Minibinder design against diamine acetyltransferase 1

An arginine at the start of a glycine-rich loop marked this site on diamine acetyltransferase 1, an enzyme that acetylates polyamines. Nearby strands and helices offered a mixture of hydrophobic and charged side chains. All structures and outcomes here were computed predictions, and none was measured at the bench.

Target sequence: MAKFVIRPATAADCSDILRLIKELAKYEYMEEQVMLTEKDLLEDGFGEHPFYHCLVAEVPKEHLTPEGHSIVGFAMYYFTYDPWIGKLLYLEDFFVMSDYRGFGIGSEILKKLSQVCLGV

Starting binder, a helical protein of 73 residues: QSEEELVEAFLYFAEQAAEKLKRTGNLTLFRQIAEFFLDEVGDEEAIERLREMAGEASDEARDLFEELLERKR

Here is the predicted structure of the unmutated complex.
């Protein structure tokens, strides 16, 4: 796999994030339980008071999905507060499309999440 | 970052996934992390720690992990 990038999501990524949420749910035979909309993702993650944070895995144009998508993985996380430790990072969802596994994308996502934990 | 430190970070996220499964019954996060762990890490000691973690979390996590291990044989 040519170089991929793990980066924070932007508001422009919400449609791709929702697509991947649904793909993960489909993989688990729970697709119909996804109540979340693109509007919800936008308001909840990129409004005045974000409820979640998200990393996305972006591939170069040489490695787009057959449908032309460049975003092929994500991790959704948020912070909780522990009265003895302080701020904790909680990973809620983690997914890489099956055709993009085995290239280190998942490992780099988790590595970046661990760096976020240390930085806060 | 040494390989041991990276494995410990991955185990941290695996523990969170097992706890979510115990709390909610949702296997999704645990399956995704466990599959990547088995496919990309492969450390026998780390695999045993993940197995212990799964068994402590729930019968479902234990059964899922044993299923994933059998697919790797």
């Amino acid at each position: 796999m040519a170089k991929f990038v793990i980066r924070p999501a932007t508001a422009a990524d919400c449609s791709d994030i929702l697509r991947l949420i649904k793909e993960l749910a489909k993989y688990e035979y729970m697709e119909e339980q996804v109540m979340l909309t693109e509007k919800d993702l936008l308001e909840d993650g990129f409004g005045e008071h974000p409820f979640y944070h998200c990393l996305v895995a972006e591939v170069p144009k040489e490695h787009l999905t057959p449908e032309g998508h460049s975003i092929v993985g994500f991790a959704m996380y948020y912070f909780t507060y522990d009265p003895w430790i302080g701020k904790l990072l909680y990973l809620e969802d983690f997914f890489v499309m099956s055709d993009y596994r085995g290239f280190g994308i998942g490992s780099e996502i988790l590595k970046k999440l661990s760096q976020v934990c240390l930085g806060v | 970052q040494s390989e041991e430190e990276l494995v410990e970070a991955f185990l941290y996220f695996a523990e969170q996934a097992a706890e979510k499964l115990k709390r909610t019954g949702n296997l999704t996060l645990f399956r995704q992390i466990a599959e990547f762990f088995l496919d990309e890490v492969g450390d026998e000691e780390a695999i045993e720690r993940l197995r212990e973690m799964a068994g402590e979390a729930s019968d479902e996590a234990r059964d899922l992990f044993e299923e994933l291990l059998e697919r790797k044989r």

Each trial mutated the incumbent, the best binder up to that point. Residues belong to the binder unless identified as the target's.

Trial 1. F10Y in helix 1 and E40D in helix 2 were together expected to enhance affinity greatly. Y10 kept the phenylalanine's packing against target L110 and added hydrogen bonds to the backbone and side chain of target S107. The shorter D40 retained the glutamate's hydrogen bond to that serine and also packed against it. Both mutations plausibly improved the fit there, and both were carried forward.

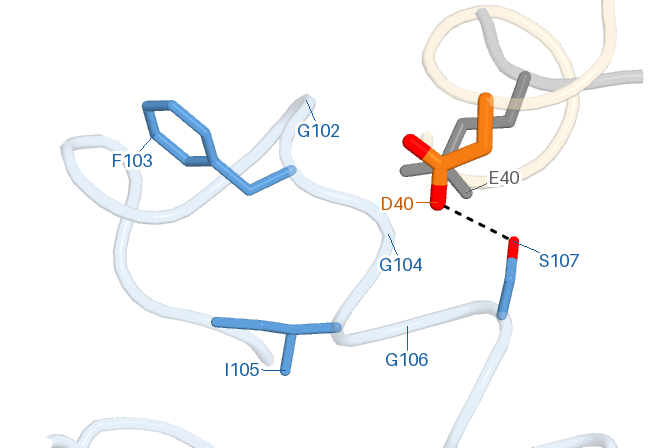
E40D beside target residues G102 to S107, with the old side chain in gray, the new one in orange and the target in blue. In every panel, a dashed line is a polar contact in that particular model; the text goes by what most predictions agree on, which may be fewer bonds.

Trial 2. Q16R in helix 1 with R31K in helix 2 left predicted affinity about the same. Q16 had hydrogen-bonded to the backbone of target L89 and L91, whereas arginine found no lasting partner. K31 preserved the salt bridge to target E28 and shifted its packing to target Y27. The contacts did not explain why losing the backbone bonds cost so little. The incumbent stayed.

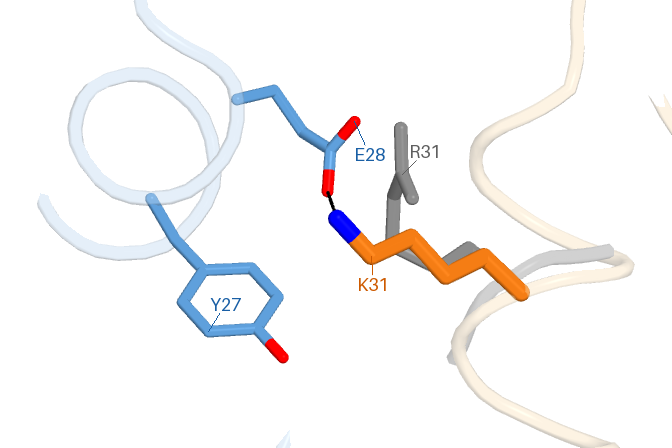
R31K with target Y27 and E28.

Trial 3. Q1S at the amino terminus and Y12E in helix 1 were expected to enhance affinity. Q1 had only grazed target K111 and Q115, as Y12 had target L89, and neither replacement made a steady contact. Nothing at the interface clearly accounted for the gain, but this variant became the incumbent.

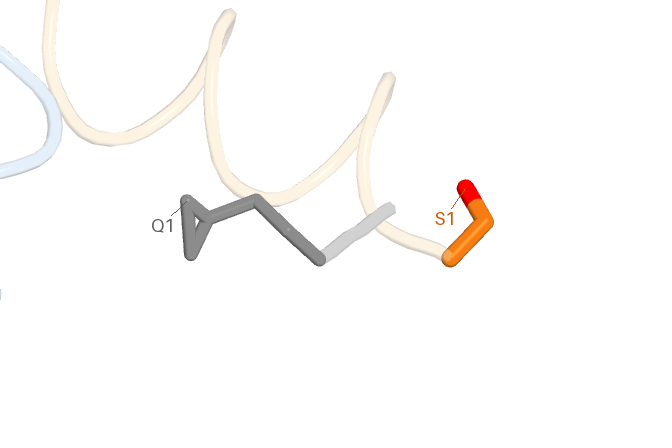
Q1S, with the old binder laid onto the new pose and no target residue near enough to draw.

Trial 4. Pairing L6I in helix 1 with L29V in helix 2 was expected to reduce affinity. I6 still rested against target S107 but lost the leucine's contact with target K111, while V29 continued to touch target L91. Both replacements branch close to the backbone, which may have altered how the helices sat. Neither was kept.

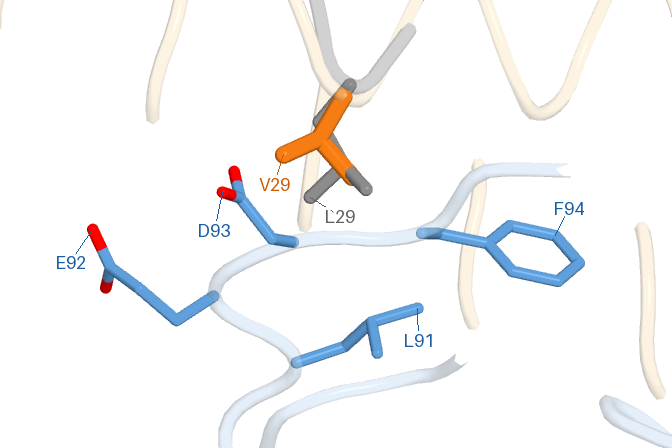
L29V beside target strand residues L91 to F94.

Trial 5. E35I, alone in helix 2, was expected to reduce affinity sharply. The glutamate had formed a hydrogen bond with target Y27 and a salt bridge with target R101, the loop arginine. Isoleucine could only lie against that arginine, and nonpolar contact was apparently a poor substitute for the two polar interactions. E35 was retained.

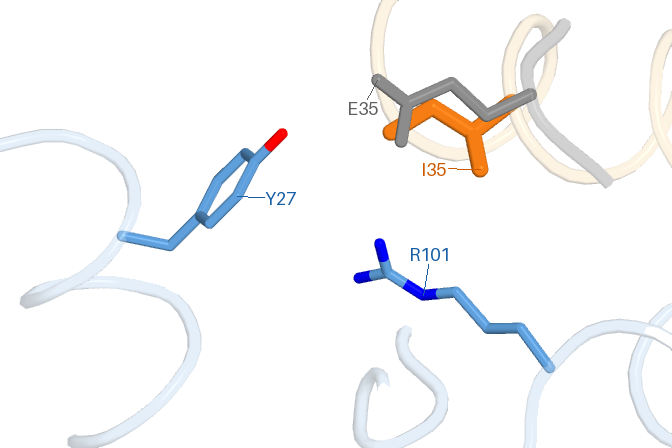
E35I with target Y27 and R101.

Trial 6. Y10H with L29V brought a large expected reduction in affinity. Histidine kept the packing against target S107 and L110 and a hydrogen bond to the serine side chain, but lost the bond to its backbone, perhaps for lack of reach. V29 again touched target L91, and E35 lost its bond to target Y27. The cost could not be assigned to either mutation, and both were dropped.

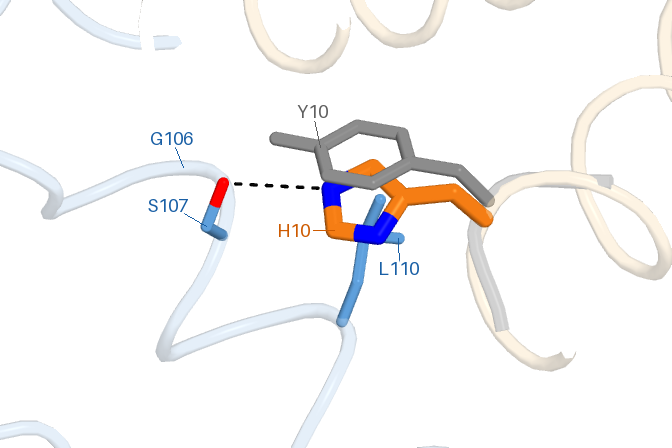
Y10H with target G106, S107 and L110.

Trial 7. F36N in helix 2 and E70R in helix 4 were expected to reduce affinity. The phenylalanine ring had covered target F94, F95, V96, R101 and G106, of which the smaller asparagine reached only F94 and V96. Position 70 had no stable target contact in either form. Lost packing was one possible cause and the distant charge reversal another. The incumbent stood.

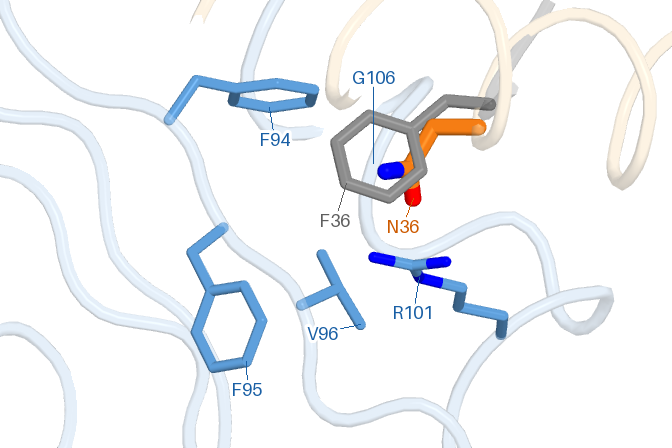
F36N among target F94, F95, V96, R101 and G106.

Trial 8. E12R, F36N and the helix 4 mutation E66D were jointly expected to enhance affinity. Unlike the glutamate, R12 brushed target C117, and neighbouring F13 gained contact with target S114. N36 touched only target F94, position 66 stayed off the interface, and K20 lost a bond to the backbone of target E92. The ring at position 36 thus appeared dispensable here, although asparagine itself was not shown to help. All three mutations entered the incumbent.

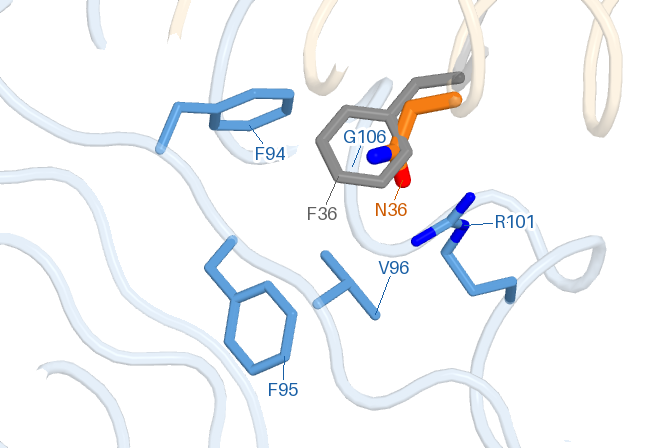
F36N with target F94 to V96, R101 and G106.

Trial 9. With L29F, affinity was expected to be much reduced. Leucine had lain against target L91 and D93, whereas phenylalanine met target L91 and F94, and F13 lost its contact with target S114. Other helix 2 residues gained contacts, so the bulky ring may have shifted the binder into a less favorable seating on the strand. L29 stayed.

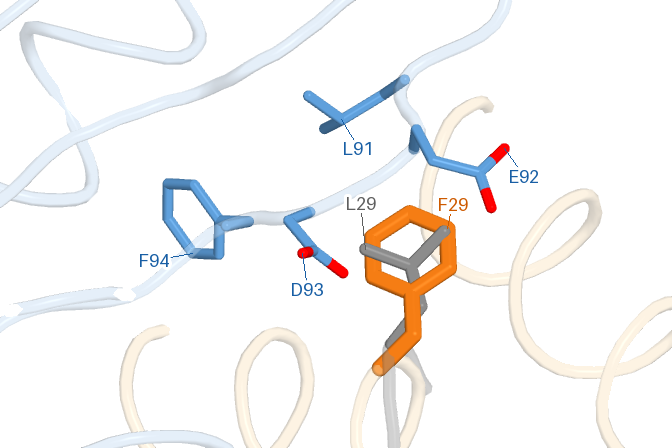
L29F against target L91, E92, D93 and F94.

Trial 10. D40Q was expected to reduce affinity greatly. In the incumbent, the aspartate hydrogen-bonded to the backbone of target G102, G104 and S107 and to the serine's side chain. Glutamine kept only the bond to target G104. A compact carboxylate suits the backbone NH groups exposed where a loop enters a helix, which probably explained why a longer, neutral amide did worse. It was discarded.

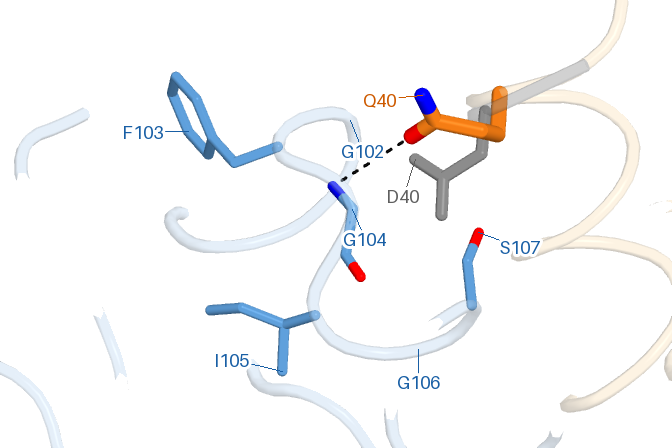
D40Q at the target segment from G102 to S107.

Trial 11. Combining F13S in helix 1 with N36Q was expected to reduce affinity steeply. F13 had packed against target L89, L91, L110, L113 and S114, of which serine reached only L110. Q36 added target V96 and R101 to the asparagine's single partner, while Y10 lost a hydrogen bond to target S107. Uncovering the leucine patch seemed the likelier cause, though it was not tested alone. The pair was rejected.

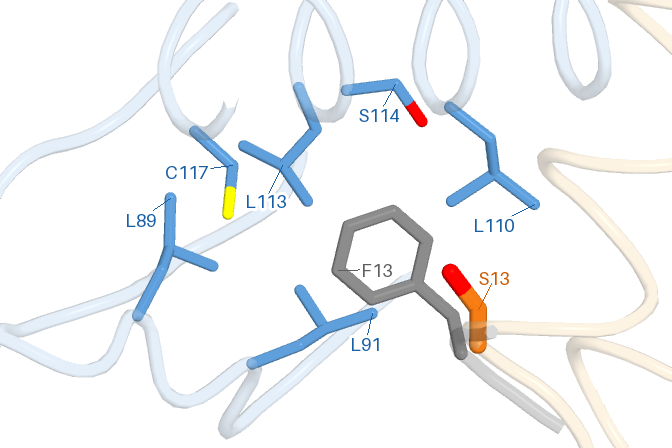
F13S among target L89, L91, L110, L113, S114 and C117.

Trial 12. R31I by itself was expected to reduce affinity. Arginine had packed against target E28 and formed a salt bridge with it, while isoleucine made no persistent contact. Since lysine had preserved that bridge in trial 2, positive charge looked like the useful property here. R31 remained.

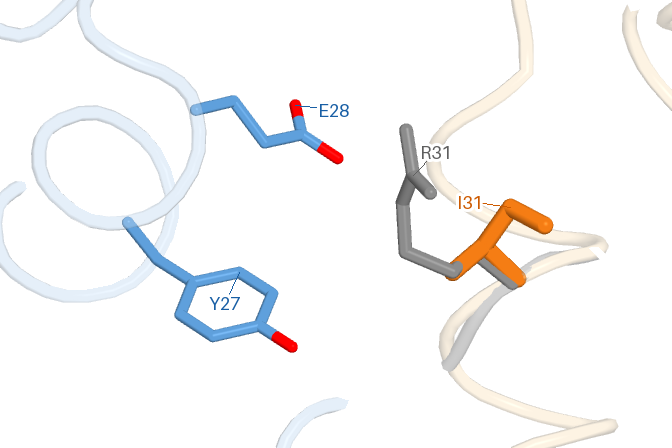
R31I with target Y27 and E28.

Trial 13. A9L in helix 1, with I33G and D40S in helix 2, was expected to reduce affinity severely. The variant could not be placed reliably on the target, so its contacts were unknown. Previously A9 had touched target L110, I33 had touched target F94, and D40 had bonded to the target loop. Crowding by leucine, a helix loosened by glycine and the missing carboxylate were all possible causes. None of the mutations was kept.

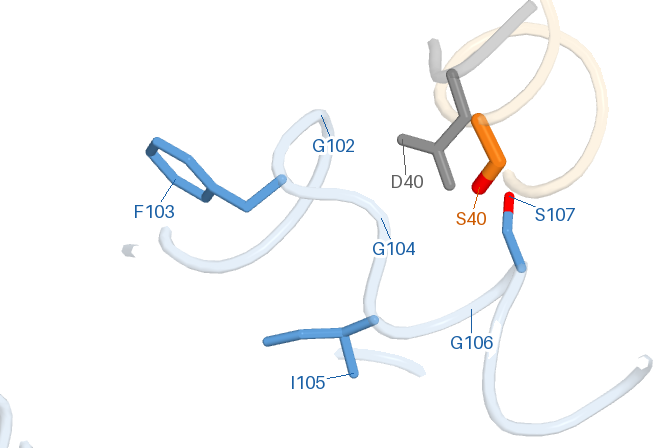
D40S near target G102 to S107, with the variant laid onto the earlier design's pose.

Trial 14. For R23E in helix 1 with D40Y, the expected reduction in affinity was large. Position 23 had no regular partner on the target before or after. Y40 lay against target F103, G104 and S107 but made none of the aspartate's hydrogen bonds, and Y10 also lost a bond to that serine. As in trial 10, the loop seemed to need the small acid. The incumbent was unchanged.

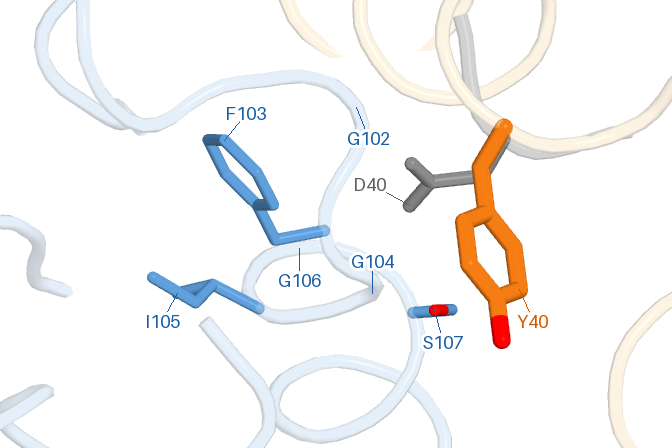
D40Y beside target G102 to S107, including F103 and G104.

Trial 15. R31I with N36W was expected to reduce affinity greatly. I31 again gave up the salt bridge to target E28. Tryptophan extended position 36 from target F94 to target V96, R101 and G106, but Y10 lost both hydrogen bonds to target S107. Because the pair fared worse than R31I alone, tryptophan probably added a penalty, perhaps by displacing the tyrosine. Both were dropped.

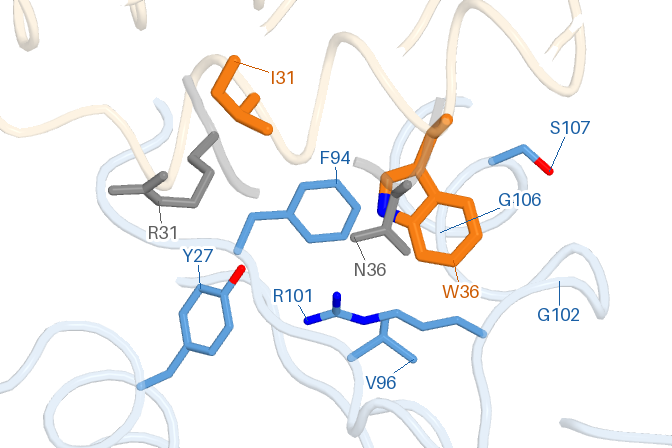
N36W and R31I with target Y27, F94, V96, R101, G102, G106 and S107.

Trial 16. R12M and R23V, both in helix 1, were expected to leave affinity essentially unchanged. Methionine exchanged the arginine's glancing contact with target C117 for packing against target S114, and position 23 remained out of contact. Both positions appeared fairly tolerant, and the incumbent was retained.

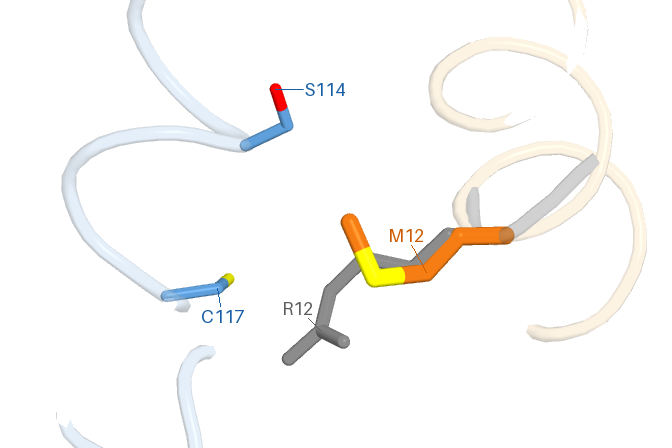
R12M with target S114 and C117.

Trial 17. The single mutation A9G was expected to reduce affinity sharply. The alanine methyl had packed against target L110, whereas glycine only skimmed target L110 and S114, and F13 lost contact with that serine. Removing the methyl probably left a gap and made helix 1 more flexible, outweighing contacts gained elsewhere. A9 was kept.

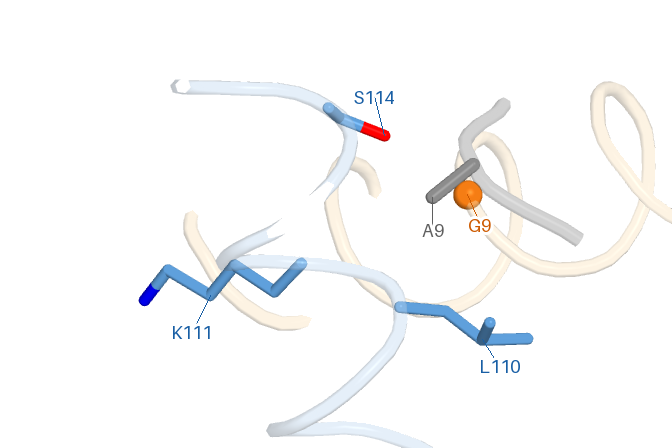
A9G with target L110, K111 and S114.

Trial 18. L6I, on its own, was expected to enhance affinity. Isoleucine packed against target S107 and K111 just as leucine had. Elsewhere, E5 gained a hydrogen bond to target Q115, F13 reached target C117 and N36 reached target V96, suggesting a better seating of the binder. This cast suspicion on L29V in trial 4, although the background had changed since then. L6I was adopted.

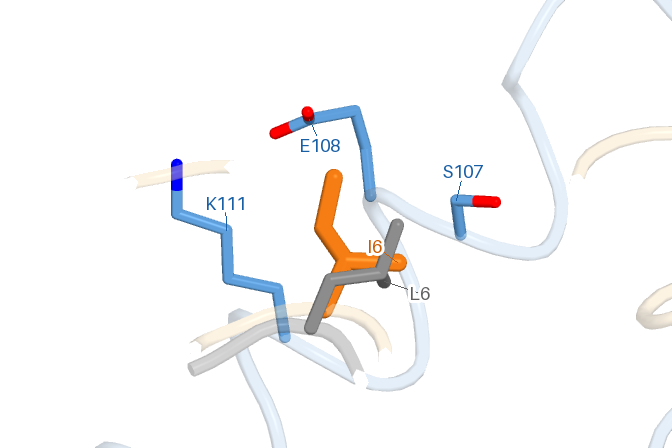
L6I with target S107, E108 and K111.

The design from trial 18 was the best overall, carrying Q1S, L6I, F10Y, Y12R, F36N, E40D and E66D relative to the start. Its interface was modelled with confidence, and its predicted affinity was far better than that of the starting binder.

Final sequence: SSEEEIVEAYLRFAEQAAEKLKRTGNLTLFRQIAENFLDDVGDEEAIERLREMAGEASDEARDLFDELLERKR

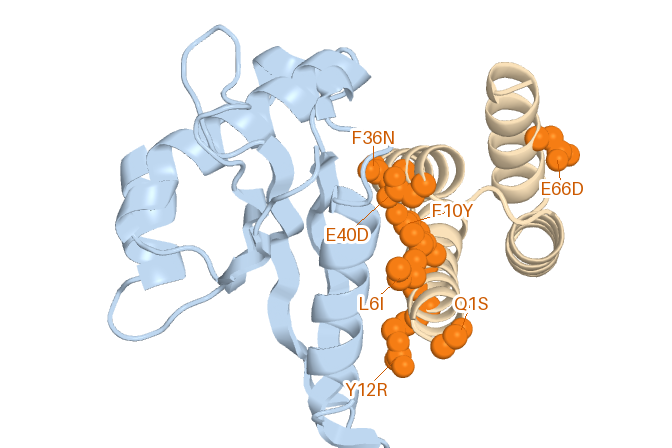
The whole final complex, with the target in pale blue, the binder in pale orange and side chains that differ from the start as orange spheres.

The predictions favored a binder that presented two helices to this target. On helix 1, they favored an aromatic F13 over the target's leucine patch, a small A9 against target L110, isoleucine at position 6, and Y10 with its hydroxyl bonded to target S107. On helix 2, they favored the short acid D40 at the target's glycine-rich loop, E35 paired with target Y27 and R101, a positive residue at position 31 facing target E28, and leucine at position 29 against the target strand. Positions 12, 16 and 23 appeared more permissive.

The changes to avoid, on these predictions, were replacing the acids at positions 35 and 40 with neutral residues, removing the charge at 31, shrinking 9 or 13, and placing phenylalanine at 29 or tryptophan at 36. Extra packing was not favored when it came at the expense of hydrogen bonds to the target's loop and S107.